# A nanobody against 4a-hydroxytetrahydrobiopterin dehydratase

The starting design is a 125-residue nanobody that sits with its CDR2 and CDR3 loops against 4a-hydroxytetrahydrobiopterin dehydratase from a Flavobacteriaceae bacterium. All structures and outcomes here are computed predictions, untested by experiment.

Target sequence: MTLYTSNTYAIALEEAAEHWHWLNGALNAEFLFLDFKEAFAFMQQVANLAENHQHHPDWQNIYNKVQIRLHTHDQKAVTDLDIELAKSISALYEKLISAKI

Starting nanobody: QVQLVESGGGLVQAGGSLRLSCAASGRTSSLPYVGWFRQAPGKEREFVAAIIRLGKKTYYADSVKGRFTISRDNAKNTVYLQMNSLKPEDTAVYYCAAAEGFVLLAHFLKLASYWGQGTQVTVSS

The predicted pose of the binder on its target:
Amino acid sequence: MTLYTSNTYAIALEEAAEHWHWLNGALNAEFLFLDFKEAFAFMQQVANLAENHQHHPDWQNIYNKVQIRLHTHDQKAVTDLDIELAKSISALYEKLISAKI
Amino acid sequence: QVQLVESGGGLVQAGGSLRLSCAASGRTSSLPYVGWFRQAPGKEREFVAAIIRLGKKTYYADSVKGRFTISRDNAKNTVYLQMNSLKPEDTAVYYCAAAEGFVLLAHFLKLASYWGQGTQVTVSS
């Protein structure tokens, strides 16, 4: 199991690095939607990804905003599990942004 | 807070080129991407182009694809819009904008938190 740092996470994320930043020992992303229904629909899709990965985010939703924080609690670190889930979430977002131009 | 200042507008003949700049100051590390919008007289503000934080992903409106190029210099906190093969239809005030998080591009106009004051581009025939 690889542990990542603020200096190594972006290389591991590859193309997904555009969506994630390092903050307080975790991968972080912020998404904004038009309203609560869209934000919650996005969260439902992320929940499906998390179940498939058997790895779950530390996240919150306030009205139209979804904040996602990824880290591996047992390791108190960012691991391959966080990198792989982050890539899946980024791929979901890229699908949504492309379909709505 | 973040401030955005556009520059580089002017008068140019059809077929000509201009490069617009959007200089950002303040807490710029929280800006997932910067977009350009334009507004012609009597028209609604419309999306032109956007570039994501690390500069690897760019998006363009169909009307400018192939003619305009958006780029970013993170060391200068500046986003550029290179506009080539300009047409009279490109005449507008051009605005740069940013949101506090990742948005779908269709929603960017409504969700942007920061706007510049605009720079006029006039393309004569």

Residues are numbered sequentially along each chain, not by an antibody scheme. CDR2 gathers around target E18, while binder K57 and Y59 reach E94 on the target's C-terminal helix. In CDR3, F102 pairs its backbone with target strand residues E30 and L32, and rests its ring against target H19, F31 and Y93. Binder L104 and L105 lie along the C-terminal helix, and H107, K110 and L111 cover target residues L32 to L34.

Each round mutates the best design so far, and only improvements carry forward.

## Along the target's helices and strand

Round 1 combines R53P/L104Y/H107L. R53 hydrogen-bonds to the backbone of target A17 and W20, L104 touches target Y93, L96 and I97, and H107 touches target L34. The variant is predicted to bind less strongly than the starting design. The pose shifts, P53 has no stable partner, and Y104 moves to target I97 and I101, while L107 stays on L34. Proline cannot replace arginine's hydrogen bonds, which may contribute.

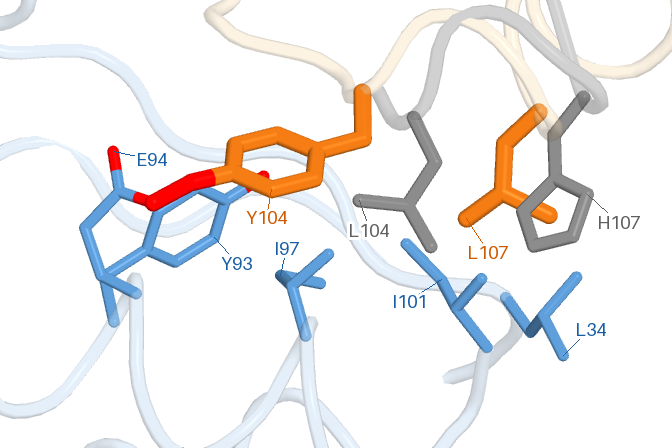
L104Y and H107L near target L34, Y93 and I97, with the old binder laid onto the new pose, old side chains gray, new ones orange and target residues blue. The close-ups each come from a single predicted structure, whose polar contacts are dashed; the description keeps to bonds found in a majority of the models.

Round 2 tries L54I/V103M/L104Y. L54 contacts target A17 and E18, V103 meets target L32 and Y93, and L104 lies on the helix. The result is a weaker predicted binder. M103 keeps valine's contacts, but I54 disengages, Y104 only grazes the target, and neighboring L105 leaves target I97 and I101. Tyrosine may fit poorly at 104, though neither round isolates it.

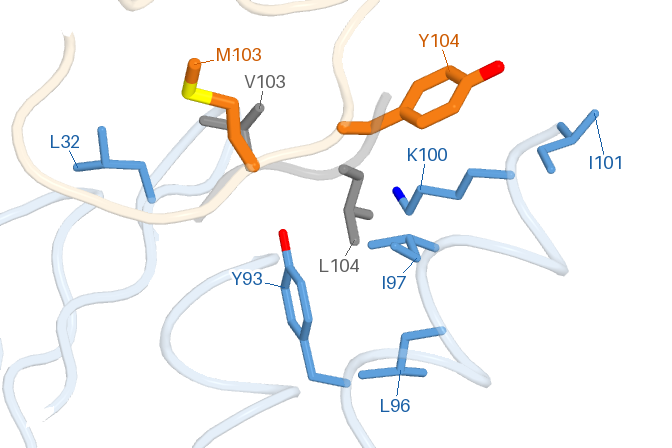
L104Y and V103M beside target L32, Y93, I97 and K100.

Round 3 makes Y59F, at a tyrosine that hydrogen-bonds to target E94 and leans on I97. The computed effect is to reduce binding. The ring still meets I97, but the hydrogen bond is gone, suggesting that the hydroxyl is a useful partner for the target's carboxylate.

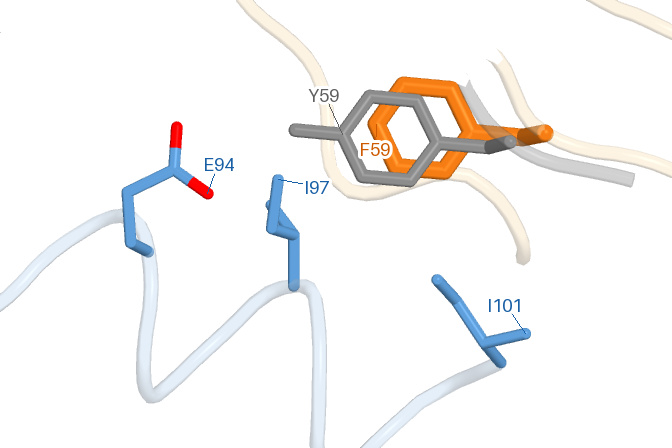
Y59F with target E94, I97 and I101.

Round 4 introduces G101F/V103I/H107L. G101 brushes target E30 and L32, V103 contacts target L32 and Y93, and H107 rests on target L34. Together the mutations greatly weaken the modelled association. No reliable pose emerges, so contacts cannot explain the loss, and the starting design stays in place.

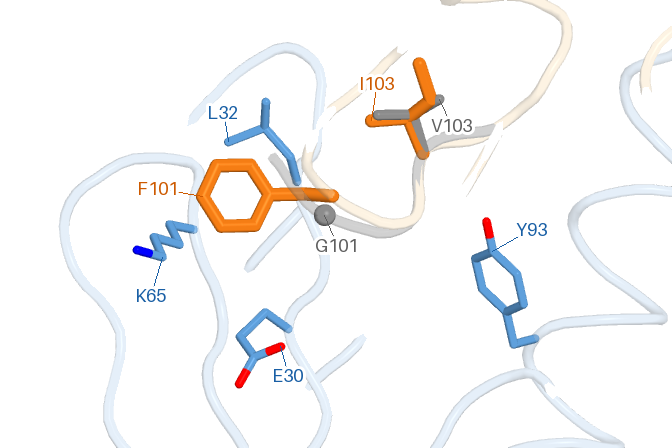
V103I and G101F with target E30, L32, K65 and Y93.

## Around the target's strand and adjoining loop

Round 5 makes H107E, replacing the histidine against target L34. The predicted bond with the target is much stronger, and this becomes the best design so far. E107 still touches L34, while binder K57 loses its salt bridge to target E94 and gains a backbone hydrogen bond to target E18. The contacts do not explain so large a gain, especially as E107 sits near the like charge of target E38.

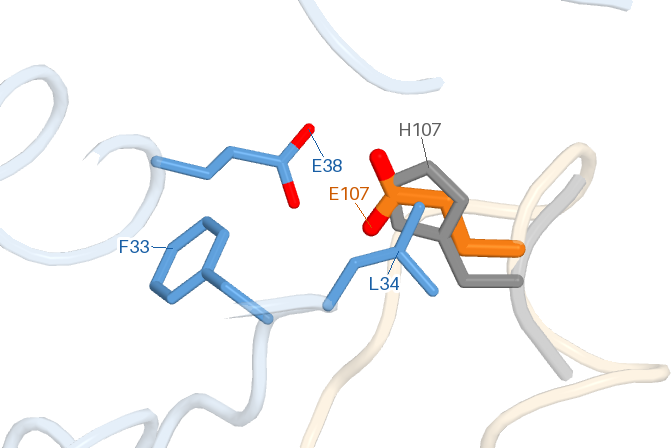
H107E beside target F33, L34 and E38.

Round 6 tests G101F alone, where glycine skims target E30. The mutation weakens predicted binding. The ring lies across target E30, F31, L32 and K65, but binder V103 loses its packing on L32, and binder K57 switches its salt bridge from target E15 to E94. In this background, fitting the ring may cost more than its contacts return.

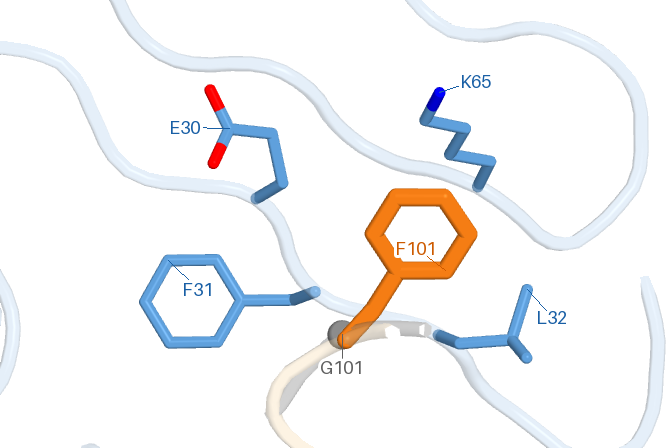
G101F with target E30, F31, L32 and K65.

Round 7 makes Y33K in CDR1, where the tyrosine now touches target I97. The variant is expected to bind far less strongly than the best design so far. K33 finds no lasting contact, and binder L105 also leaves I97, although CDR2 gains contacts. A charged side chain is plausibly unwelcome beside this hydrophobic patch.

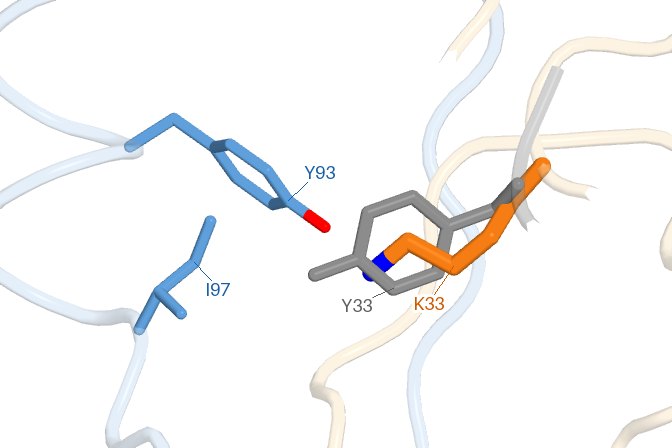
Y33K near target Y93 and I97.

Round 8 combines F102L/A106E/L109Q. F102 sits against target H19, F31 and Y93, A106 touches target K100, and L109 has no regular partner. This variant is a stronger predicted binder, and all three mutations carry forward. L102 preserves both the packing and the backbone pairing, E106 stays against K100, and CDR2 adds contacts with target A17, E18 and E94. Leucine appears sufficient at 102, and glutamate may suit the nearby lysine, but no single mutation can take the credit.

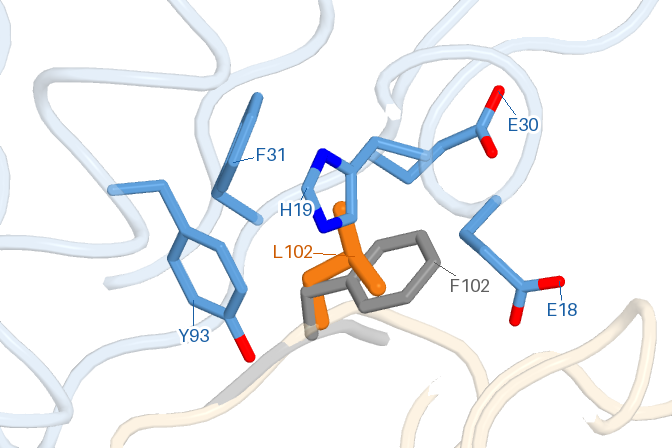
F102L among target H19, E30, F31 and Y93.

Round 9 tries L105F/E107Y/K110V. L105 touches target I101, while E107 and K110 both lie on target L34. The modelled effect is a sharp reduction in binding. F105 adds target I97 and Y107 hydrogen-bonds to target E38, yet V110 hardly reaches L34 and binder L111 loses it. Looser packing around L34, or removal of the favorable glutamate, may outweigh the additions.

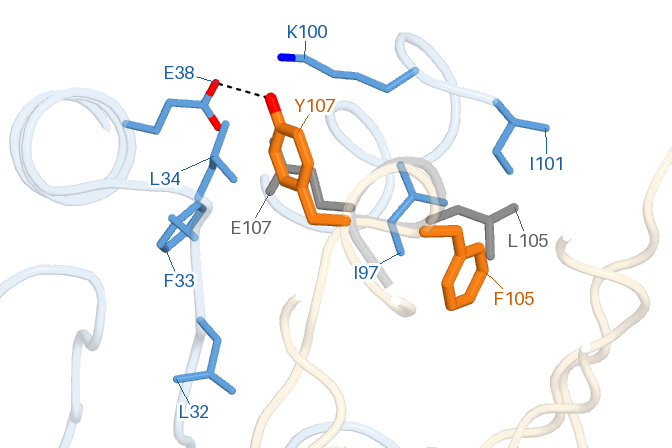
E107Y and L105F with target L34, E38, I97 and I101.

## The CDR2 patch and the CDR3 strand pairing

Round 10 makes K56G, at a lysine that lies against target E18 and hydrogen-bonds to it through the backbone. The mutation weakens the predicted association. G56 lets go, and binder L54, G55 and K57 lose contacts too, though binder Y33 picks up target Y93. Glycine's flexibility probably loosens the turn that holds E18.

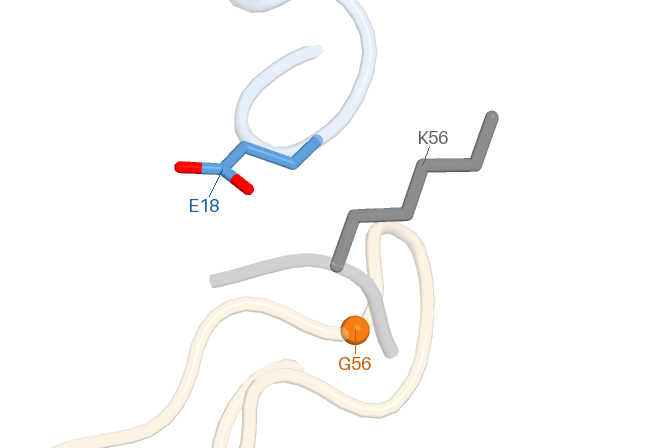
K56G beside target E18.

Round 11 introduces I52G/G101F/L111G. I52 touches target E18, G101 grazes the strand, and L111 covers target L32, F33 and L34. The computed bond is much weaker than in the best design so far. F101 reaches target E30, L32 and K65, but both new glycines make only glancing contact, and binder K110 leaves L34. Stripping away hydrophobic side chains is a likely cost.

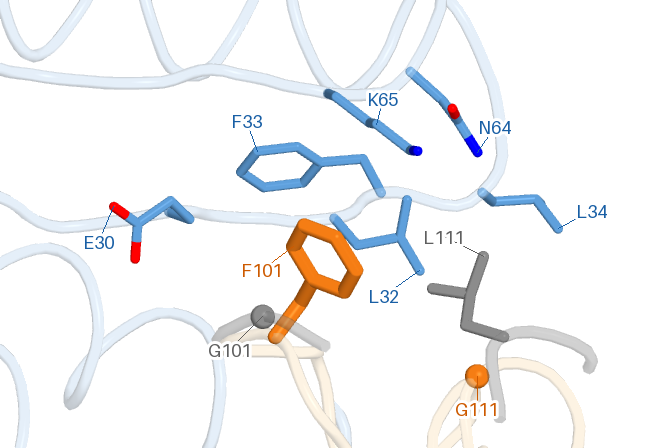
L111G and G101F with target E30, L32, F33, L34 and K65.

Round 12 isolates I52G, removing the side chain that rests on target E18. It leaves predicted binding about as it is, and is not kept. G52 scarcely meets E18, but binder R53 gains a backbone hydrogen bond there and binder Y33 settles on target Y93 and I97, perhaps compensating. This points to the other mutations, or their combination, for the loss in round 11.

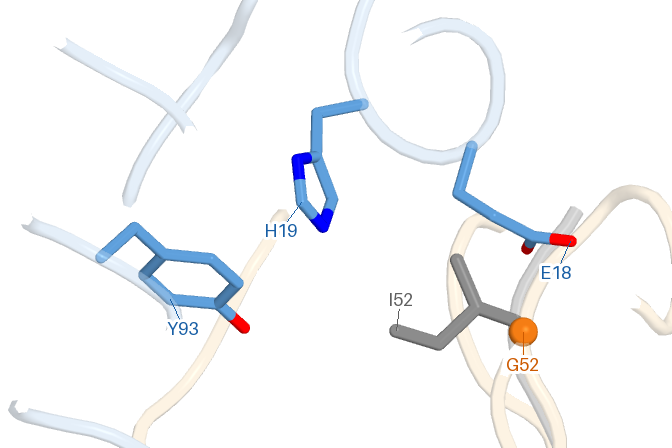
I52G near target E18, H19 and Y93.

Round 13 combines L54W/L102F/V103L. L54 contacts target A17 and E18, L102 pairs with the strand, and V103 meets target L32 and Y93. The variant is predicted to bind far less strongly. Its placement is too uncertain to read contacts from. Since earlier designs accommodate F102, the added bulk at 54 or 103 is the likelier problem.

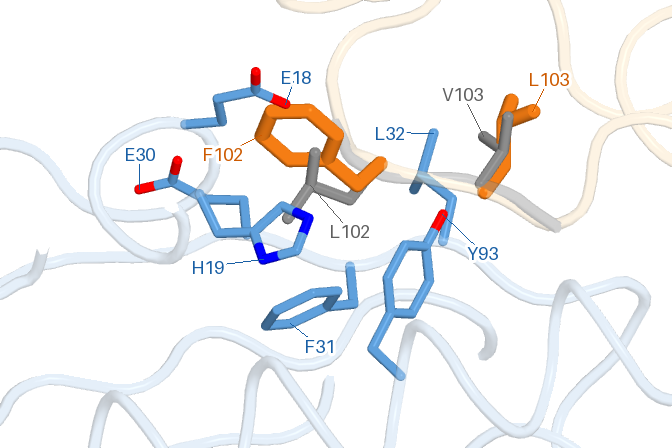
L102F and V103L with target H19, F31, L32 and Y93.

Round 14 tries K56I/G101F/L102N. K56 holds target E18, G101 brushes the strand, and L102 nestles against target H19, F31 and Y93. The result is a much weaker binder in the prediction. I56 keeps E18 and adds target E15, F101 lies on the strand, and N102 adds hydrogen bonds to the backbone of target H19 and E30. Binder V103 loses target L32. Shielding a polar amide from water among aromatic residues may cost more than those bonds repay, although L102N is not tested alone.

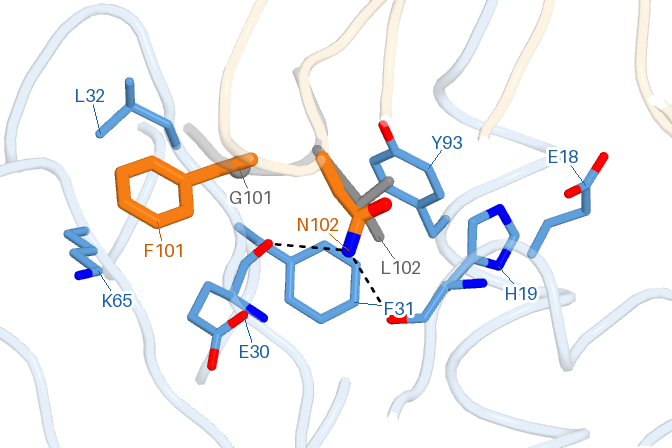
L102N and G101F among target H19, E30, F31, K65 and Y93.

## CDR3 over target L32, F33 and L34

Round 15 makes L111I, at the leucine spanning target L32, F33 and L34. It does essentially nothing to computed binding, so leucine stays. I111 covers the same residues, although binder K57 and Y59 lose contacts with target E94. The patch seems to accept either shape at this size.

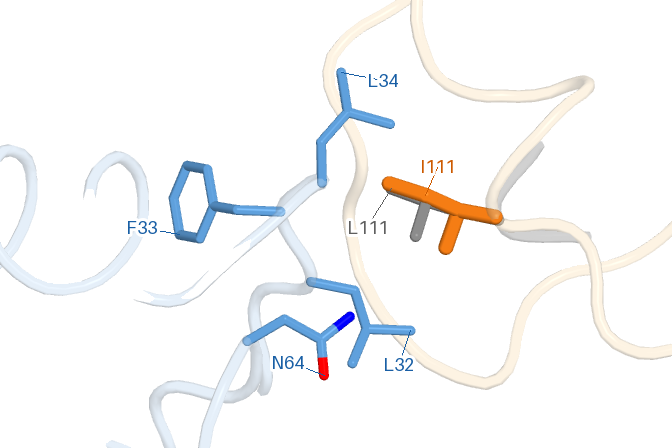
L111I with target L32, F33 and L34.

Round 16 introduces I52T/L105I/L111V. I52 touches target E18, L105 touches target I101, and L111 spans target L32 to L34. These mutations weaken the modelled association. T52 hydrogen-bonds to E18 and I105 adds target I97, but V111 retains only L34, and binder G55 and K57 lose contacts. Valine may be too short for the patch, though the disturbance in CDR2 could also matter.

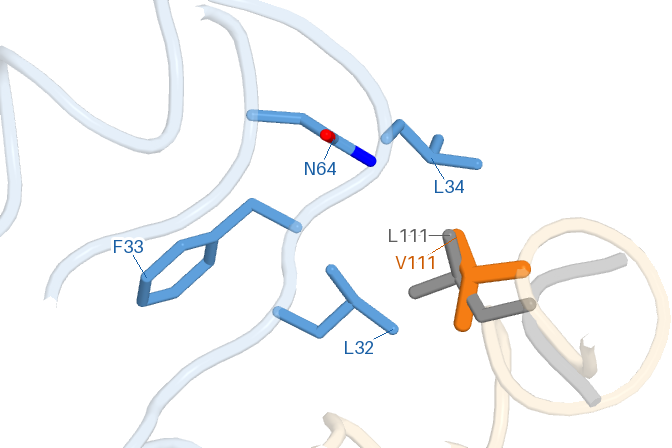
L111V with target L32, F33 and L34.

Round 17 makes L111W, again replacing the leucine over target L32 to L34. The predicted bond is much weaker. W111 leaves that patch for target Y63 and N64, and binder Y59 loses target E94 and I97. Tryptophan is probably too large for the space that leucine and isoleucine fill.

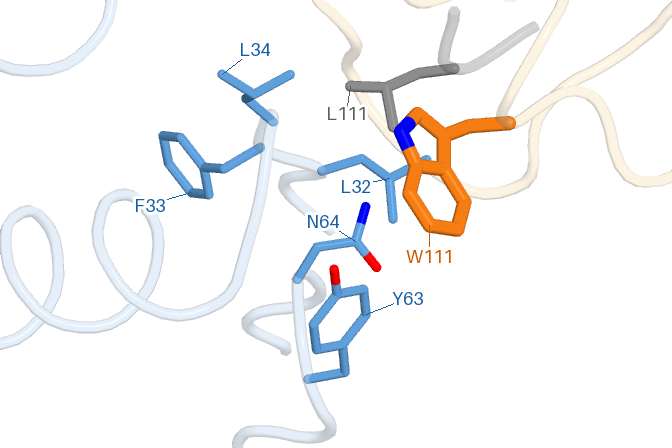
L111W with target L32, F33, L34, Y63 and N64.

## Across the three CDR loops

Round 18 combines Y33L/V34M/G101F. Y33 lightly touches target Y93, V34 has no consistent target contact, and G101 skims target E30 and L32. The set strengthens predicted binding and becomes the best design so far. Neither L33 nor M34 engages the target steadily, while F101 covers target E30, F31, L32 and K65. Binder R53 and L105 gain backbone hydrogen bonds to target E18 and I97, respectively, and binder K57 loses its salt bridge to target E94. Unlike in round 6, V103 keeps its packing. The CDR1 mutations, or those inherited from round 8, may let CDR3 accommodate the ring.

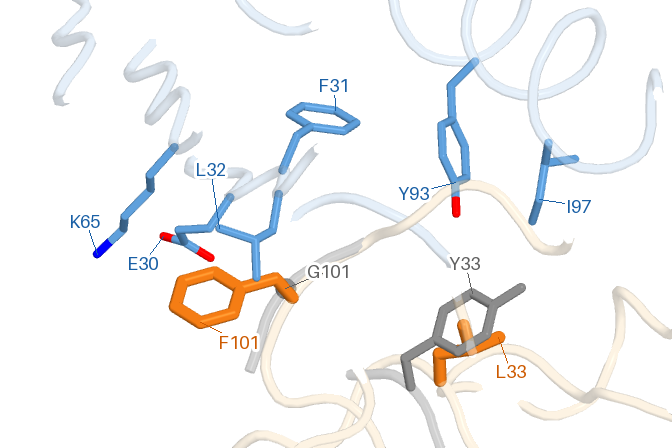
G101F and Y33L with target E30, F31, L32, K65 and Y93.

Round 19 tries L54M/G55N/E107K. L54 and G55 make backbone hydrogen bonds to target E18, while E107 lies on target L34 and now hydrogen-bonds to its backbone. The variant is expected to bind far less strongly than the best design so far. It has no dependable pose, so any reason is tentative: reversing the charge at 107 may undo the earlier gain, or the CDR2 turn may need its glycine.

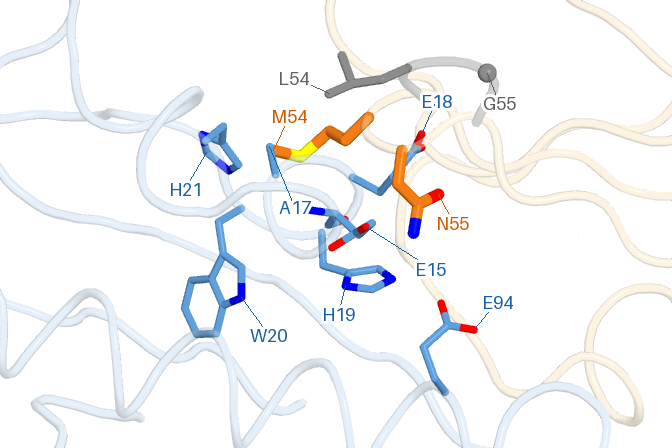
L54M and G55N near target A17, E18 and H19, with the variant laid onto the earlier design's pose.

## The whole interface

The best design overall comes from round 18. It carries Y33L/V34M/G101F/F102L/A106E/H107E/L109Q and is predicted to bind far more strongly than the start, with a confidently modelled interface.

Final nanobody: QVQLVESGGGLVQAGGSLRLSCAASGRTSSLPLMGWFRQAPGKEREFVAAIIRLGKKTYYADSVKGRFTISRDNAKNTVYLQMNSLKPEDTAVYYCAAAEFLVLLEEFQKLASYWGQGTQVTVSS

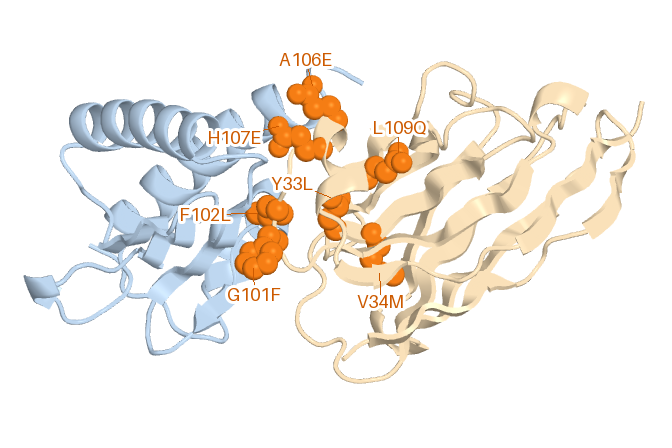
The final complex, with the target pale blue, the binder pale orange and side chains that differ from the start as orange spheres.

The predictions favor a CDR3 that pairs its backbone with target E30 and L32 and sets a hydrophobic side chain at 102, leucine or phenylalanine, against target H19, F31 and Y93. They favor leucine or isoleucine at 111 to span target L32 to L34, and retain V103, L104 and L105. Glutamate at 107 gives the clearest single gain, despite nearby target E38. Phenylalanine at 101 depends on context, appearing in an improvement only alongside Y33L/V34M.

In CDR2, the predictions favor an intact turn from 54 to 56 around target E18, and a tyrosine at 59 for target E94, while the side chain at 52 seems dispensable. They disfavor lysine at 33, glycine at 56 and tryptophan at 111. Less certainly, because the evidence comes from combined mutations, they also disfavor asparagine at 102, tyrosine at 104, lysine at 107 and small residues at 111.